Fitting a minibinder to a DUF6074 family protein

How does one small helical protein satisfy a surface that mixes oily side chains with exposed backbone? The side chains need to be covered, while the backbone needs hydrogen-bond partners to replace any water that is pushed aside. That is the problem posed by this site on a DUF6074 family protein from Brevundimonas.

The target sequence: MAEMIPFPLAARRRFIDRQAAVALGMKADSGERHILRTVQQQADILLRKGVSPDRVHRESASLEAELRAALWRAVLTPGGAI

The starting 72-residue minibinder: MTAEELREQVKRAFALAAGQIVSWLNEKERAEIRRWFDKLAKAPPGELEKVVAEGKRLFRRLGEIAAARAAA

This is the structural model for those sequences.
């Protein structure tokens, strides 16, 4: 039986940049929760589609890393979100 | 965007960024962050862009320090 192999969450650049920008517009505590909630929501979608828990874990870790990296780029880049 | 909207947006964004690295920073480095936030809060509207630029340079340096310590 073939396992569901999803398109990598970390490759979704526009989605990642958008969610990092949303987190930056919140209070710091809320922004942190937004990052974690975003990752959990995507993980839940993958689980419902039948993706294995091990792959969901790897995809989630990669997505979180990309979200946090996008946040830093937005803060530090001239002409960034702020 | 008004100066006060910019100040608030910058405060929120940099506070989130600071939270990602403070556990890797020593007390002197954390004090640099606190002084910068105080400077941001007190900056006249005409000086906000300059203070924001200072903050970006500070956080770039501290981010590099935090990354090096996390990798060690």
């Amino acid at each position: 039986m073939a396992e569901m192999i999803p398109f990598p969450l970390a490759a979704r650049r526009r989605f990642i940049d958008r969610q990092a920008a949303v987190a930056l517009g919140m209070k710091a505590d809320s922004g942190e929760r937004h990052i974690l909630r975003t990752v959990q929501q995507q993980a839940d979608i993958l689980l419902r589609k039948g993706v294995s828990p091990d792959r969901v874990h790897r995809e989630s870790a990669s997505l979180e890393a990309e979200l946090r990296a996008a946040l830093w780029r937005a803060v530090l880049t001239p002409g960034g979100a702020i | 965007m008004t100066a006060e909207e910019l100040r608030e947006q910058v405060k929120r964004a940099f506070a989130l960024a600071a939270g990602q690295i403070v556990s890797w920073l020593n007390e002197k480095e954390r004090a640099e962050i606190r002084r910068w936030f105080d400077k941001l809060a007190k900056a006249p509207p005409g000086e906000l862009e300059k203070v924001v630029a200072e903050g970006k340079r500070l956080f770039r340096r501290l981010g590099e320090i935090a990354a090096a310590r996390a990798a060690a």

All structures and effects here are computed predictions, with no experimental confirmation. Each candidate is compared with the parent sequence, meaning the best design so far, and its substitutions carry forward only if it ranks higher.

The first candidate, with Gln9Ile in the binder's first helix, is a weaker predicted hit than the parent sequence. Glutamine hydrogen-bonds to the backbone of target Ala81 and rests against Ile82. The isoleucine side chain cannot form that bond, which may be why the variant has no reliable placement on the target.

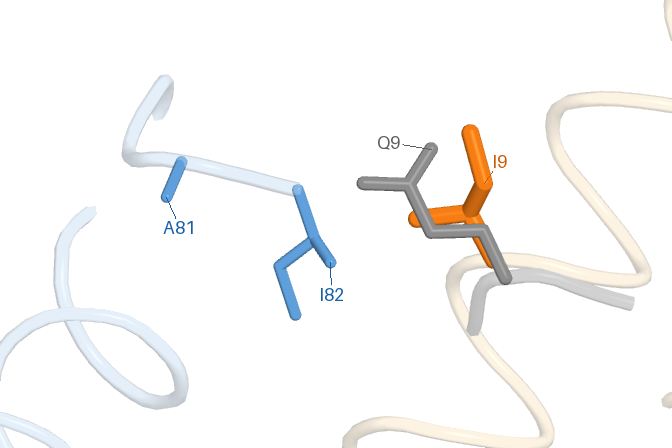
Gln9Ile beside target Ala81 and Ile82, with the old side chain gray, the new one orange and target residues blue. Each close-up shows one of several predicted models, with close polar atoms joined by dashes; the text follows the consensus of the predictions, so the two can differ.

One turn along the helix, Ala13Gly weakens predicted binding. The alanine methyl sits against target Leu24 and Ile82. Glycine removes it and tends to loosen helices, and either effect could account for the uncertain docking.

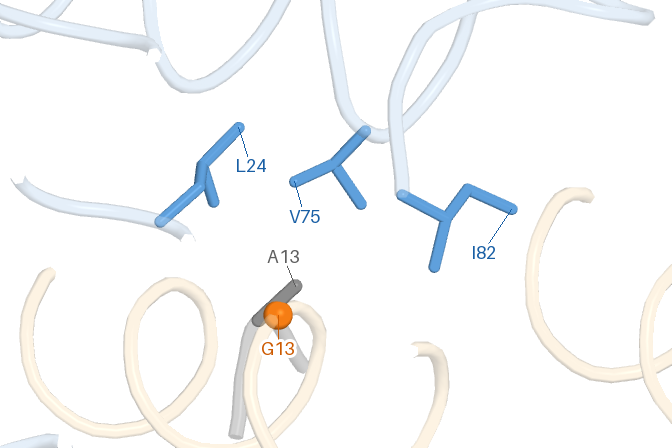
Ala13Gly near target Leu24, Val75 and Ile82.

With Ala15Met in place, modelled binding is weaker than for the parent sequence. Alanine only grazes target Ala28, and the variant yields no dependable complex, so the contacts leave this loss unexplained.

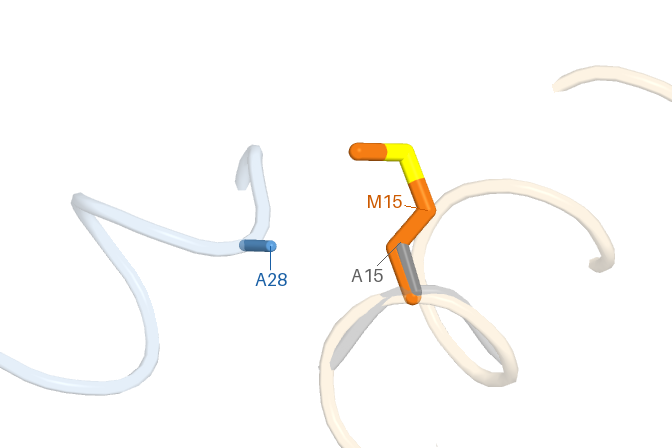
Ala15Met, overlaid on the parent pose, beside target Ala28.

A binder with Lys56His, in the third helix, is a weaker predicted hit. Lysine hydrogen-bonds to the backbone of Thr77 and Ile82 in the target's tail. The variant cannot be placed with confidence, perhaps because histidine is shorter and mostly uncharged.

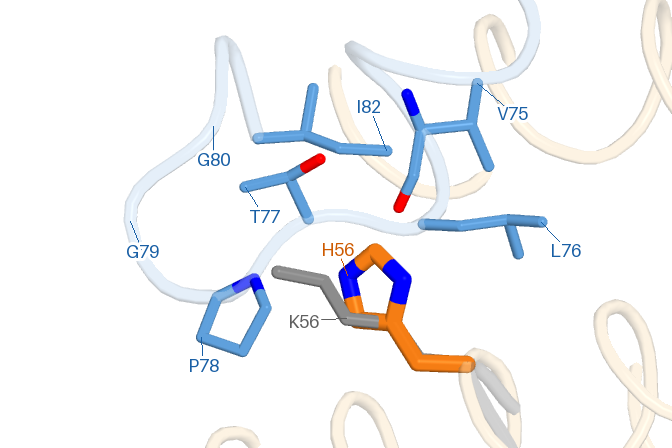
Lys56His, overlaid on the parent pose, near target Thr77, Pro78 and Ile82.

Together, the first-helix substitutions Leu16Met and Gln20Asp weaken computed binding. Leucine nestles among target Ala23, Leu24, Ala28, Gly31, Glu32 and Leu71, while glutamine hydrogen-bonds to target Arg68 and touches Leu71. Aspartate might seem a natural partner for arginine, but no trustworthy arrangement emerges, and neither substitution can be blamed alone.

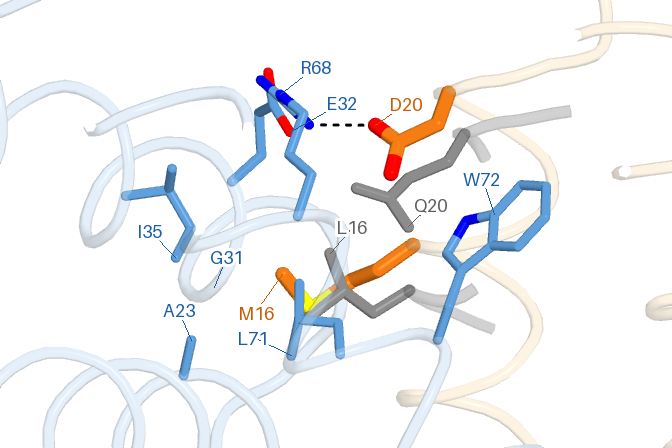
Leu16Met and Gln20Asp among target residues including Ala23, Glu32, Arg68 and Leu71.

With Leu16Tyr in place, binding is expected to be weaker. The binding geometry is unresolved, but a rigid ring tipped with a hydroxyl plausibly fits poorly in the pocket that holds leucine.

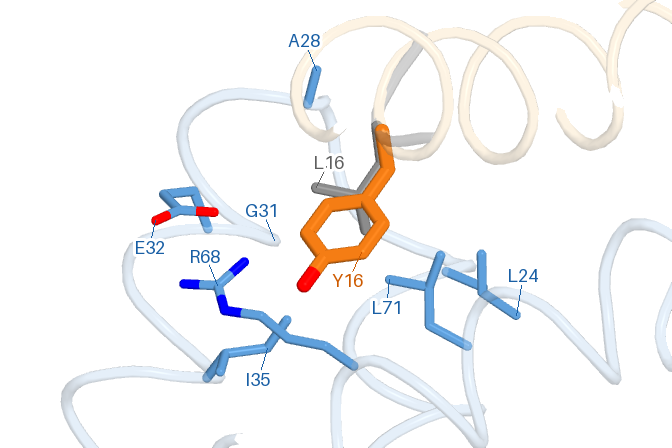
Leu16Tyr, overlaid on the parent pose, among target Leu24, Ala28, Glu32 and Leu71.

The candidate combining Ile21Val and Lys56Leu is a weaker predicted hit. Valine trims a side chain that lies against target Trp72, and leucine gives up lysine's ability to hydrogen-bond to the tail. Either could matter, and the uncertain complex does not separate them.

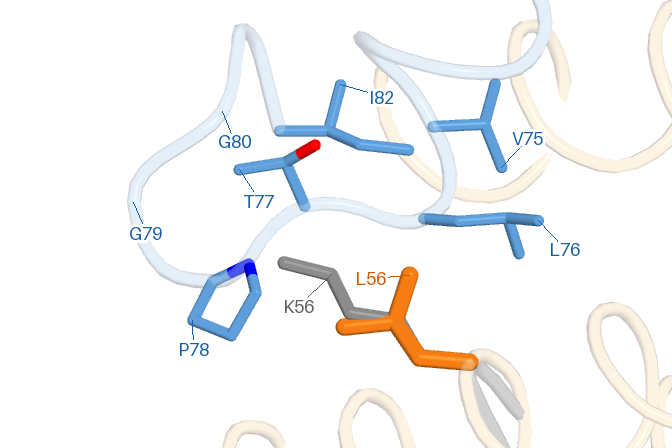
Lys56Leu from this pair, overlaid on the parent pose, near target Leu76, Thr77 and Ile82.

In the first helix, Arg12Leu weakens modelled binding. Arginine lies along target Met26 and Lys27 and hydrogen-bonds to the backbone of Gly25. The variant finds no convincing placement, suggesting that this loop needs a polar tip as well as hydrocarbon contact.

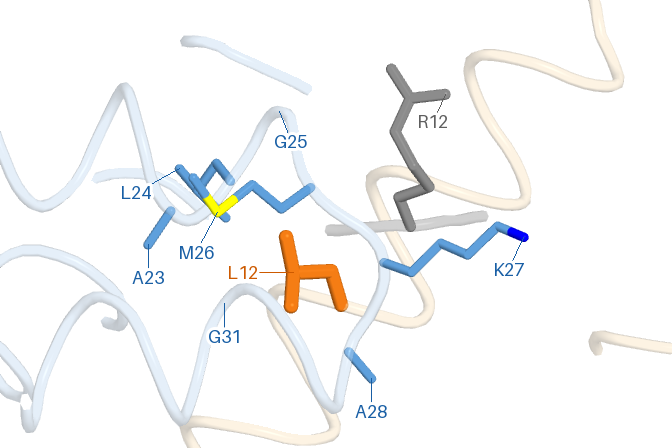
Arg12Leu beside target Gly25, Met26 and Lys27.

With Gln9Met in place, predicted binding is weaker, and the starting design remains the parent sequence. Methionine resembles glutamine in length but lacks the amide that bonds to target Ala81. Docking is as doubtful as with isoleucine, hinting that this position prefers a polar side chain.

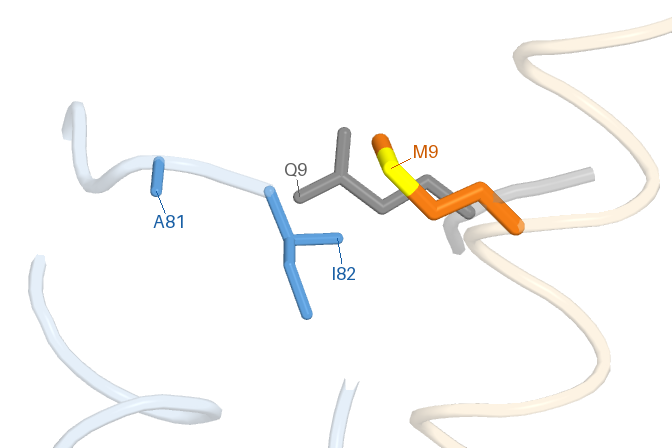
Gln9Met beside target Ala81 and Ile82.

A binder with Arg12Lys is a far stronger predicted hit and becomes the parent sequence. Lysine keeps the hydrogen bond to target Gly25 and the contacts with Met26 and Lys27, and it also presses against Gly25. Its compact charged tip may suit the loop better than arginine's broad one, though so modest a change in contacts hardly explains so large a gain.

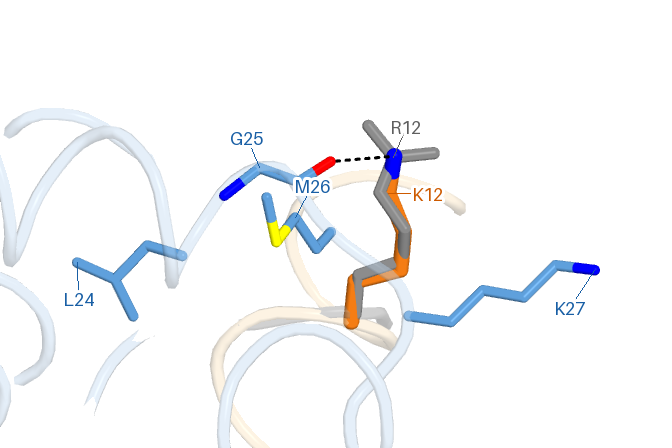
Arg12Lys beside target Leu24, Gly25, Met26 and Lys27.

Made on this new parent sequence, Leu16Gln greatly weakens computed binding. Glutamine brings an amide to the spot where leucine meets target Ala23, Leu24 and Leu71. No reliable pose results, probably because burying a polar group there is costly.

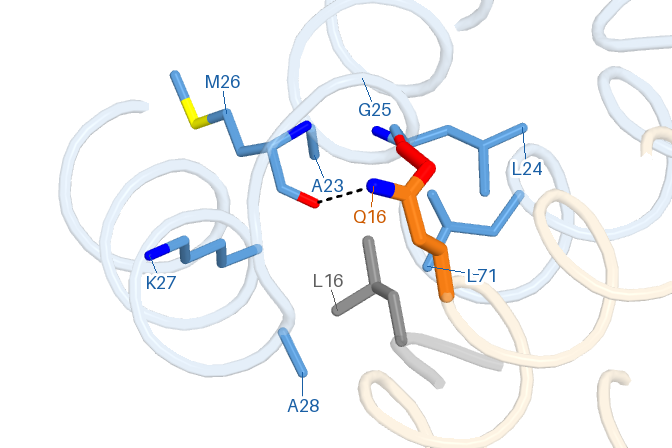
Leu16Gln among target Ala23, Leu24, Ala28 and Leu71.

With Gln20Tyr in place, modelled binding is far weaker. Glutamine offers a slim, flexible hydrogen-bonding group beside target Arg68. Tyrosine may be too bulky for the space, although its own contacts cannot be assigned with confidence.

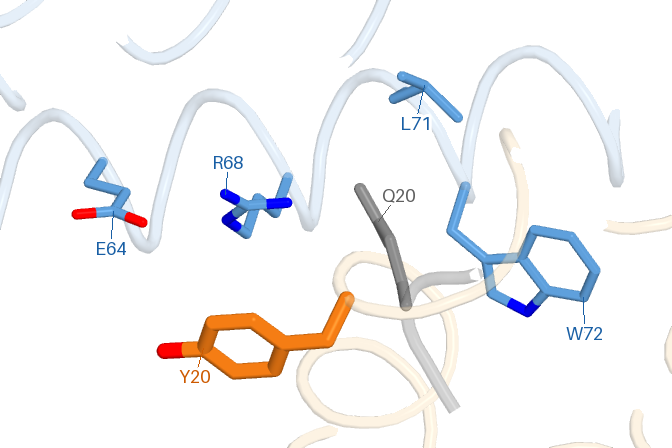
Gln20Tyr near target Glu64, Arg68, Leu71 and Trp72.

The candidate with Leu16Phe is a far weaker predicted hit. Phenylalanine is hydrophobic like leucine, yet the binder loses its well-defined placement. The pocket between target Leu24, Gly31 and Leu71 appears to select for size and shape too.

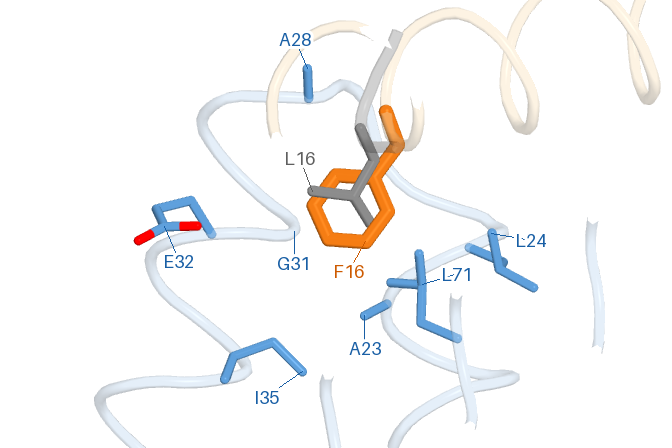
Leu16Phe among target Leu24, Gly31, Ile35 and Leu71.

Leu16Tyr, now in a binder carrying Lys12, sharply weakens predicted binding. Again no credible complex replaces leucine's pocket contacts, which fits the idea that an aromatic ring is too large here on either background.

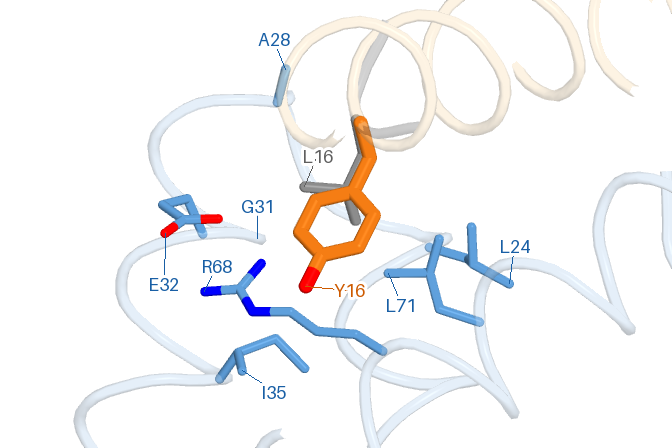
Leu16Tyr, overlaid on the parent pose, near target Leu24, Glu32, Ile35 and Leu71.

With Ile21Glu in place, binding is expected to be far weaker. Isoleucine offers a nonpolar surface to target Trp72. Glutamate would put a water-loving charge against that ring, a likely reason that the docking becomes unreliable.

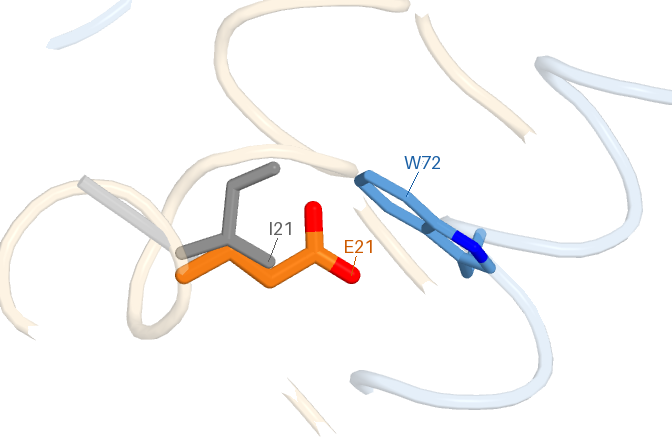
Ile21Glu, overlaid on the parent pose, beside target Trp72.

A binder with Lys56Arg is a stronger predicted hit, and the substitution carries forward. In the parent sequence, lysine hydrogen-bonds to the backbone of target Thr77. Arginine bonds to the backbone of Val75 instead and lies along Leu76, Thr77 and Pro78. Its longer reach and flat end seem to add packing while still serving the backbone.

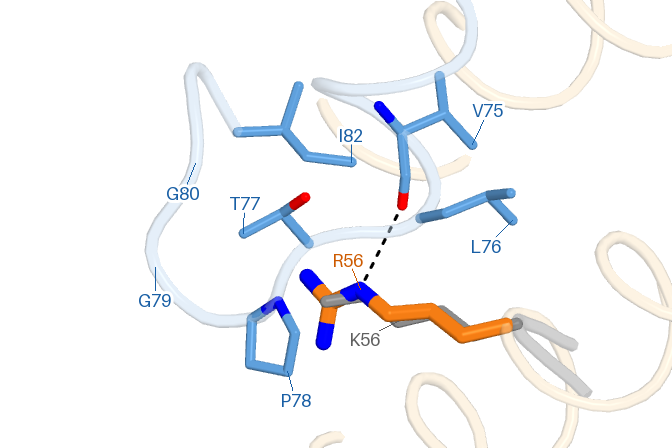
Lys56Arg beside target Val75, Leu76, Thr77 and Pro78.

Back in the first helix, Ala17Leu strengthens modelled binding and joins the parent sequence. Alanine touches target Trp72 and Val75, and leucine extends to Leu71 as well, probably filling spare hydrophobic space. Elsewhere, binder Gln20 gains a hydrogen bond to target Trp72, while binder Ala13 and Arg56 lose their packing against target Leu24 and Thr77, respectively.

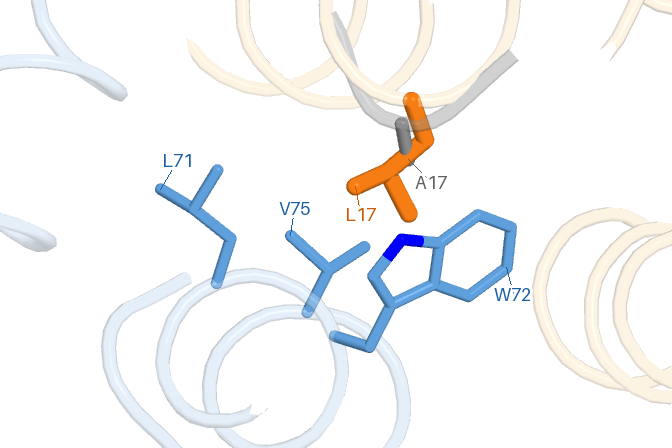
Ala17Leu beside target Leu71, Trp72 and Val75.

With Leu6Arg and Leu17Val in place, computed binding is stronger, and both are kept. Binder Leu6 has no consistent target contact, and arginine only brushes Ile82. Valine retains leucine's contacts with target Leu71, Trp72 and Val75, while binder Ala13 and Arg56 recover their lost packing. The smaller side chain may let the helices settle more closely, but the gain belongs to the pair because neither substitution is tested alone.

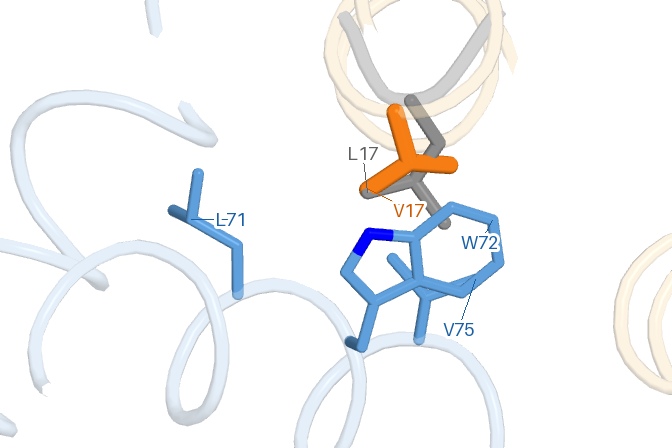
Leu17Val from this pair, beside target Leu71, Trp72 and Val75.

The candidate with Phe59Met, in the third helix, is a comparable predicted hit, so the parent sequence stays. Phenylalanine leans on target Trp72, whereas methionine only skims Trp72 and Leu76. Binder Phe14 picks up contact with target Ile82, and binder Arg56 with Val75, which may offset the looser fit.

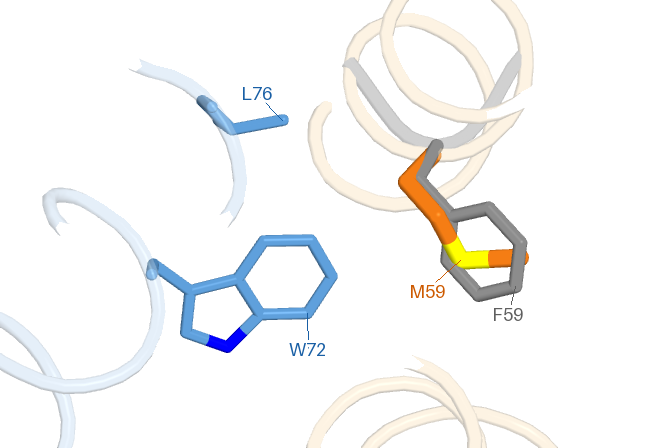
Phe59Met beside target Trp72 and Leu76.

The best design in the series carries Leu6Arg, Arg12Lys, Ala17Val and Lys56Arg. It ranks far above the start, and its interface is predicted with confidence.

Its sequence: MTAEERREQVKKAFALVAGQIVSWLNEKERAEIRRWFDKLAKAPPGELEKVVAEGRRLFRRLGEIAAARAAA

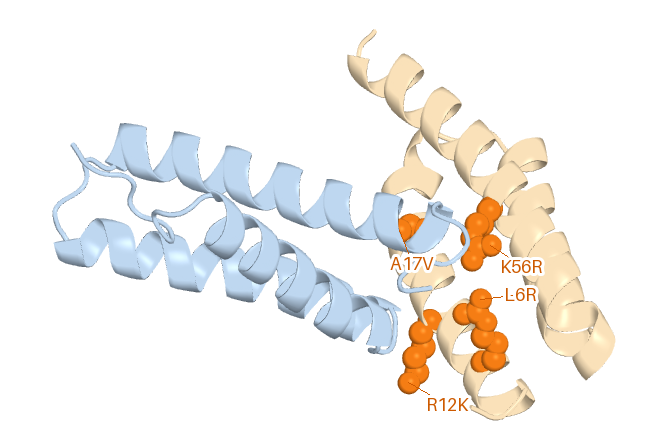
The final complex, with the target pale blue, the binder pale orange and side chains that differ from the start as orange spheres.

For this target, the predictions favor a closely fitted hydrophobic face on the binder's first helix. Leu16 fills the pocket around target Leu24 and Leu71, Ala13 tucks against Leu24 and Ile82, Phe14 meets Val75, and Ile21 covers Trp72. Binder position 17 suits a branched aliphatic side chain, either leucine or, alongside Arg6, valine. On the third helix, position 59 accepts phenylalanine or methionine.

Around that face, the predictions favor hydrogen-bond donors matched to their sites: lysine at binder position 12 for the backbone of target Gly25, and arginine at 56 for the backbone in and near the tail, where the unvaried binder Arg60 also bonds to Leu76. Glutamine remains the preferred residue among those tried at binder positions 9 and 20. The changes to avoid, by these predictions, are an aromatic ring or amide at 16, a negative charge at 21, glycine at 13, methionine at 15, tyrosine at 20, histidine at 56, and nonpolar replacements at 9 or 12.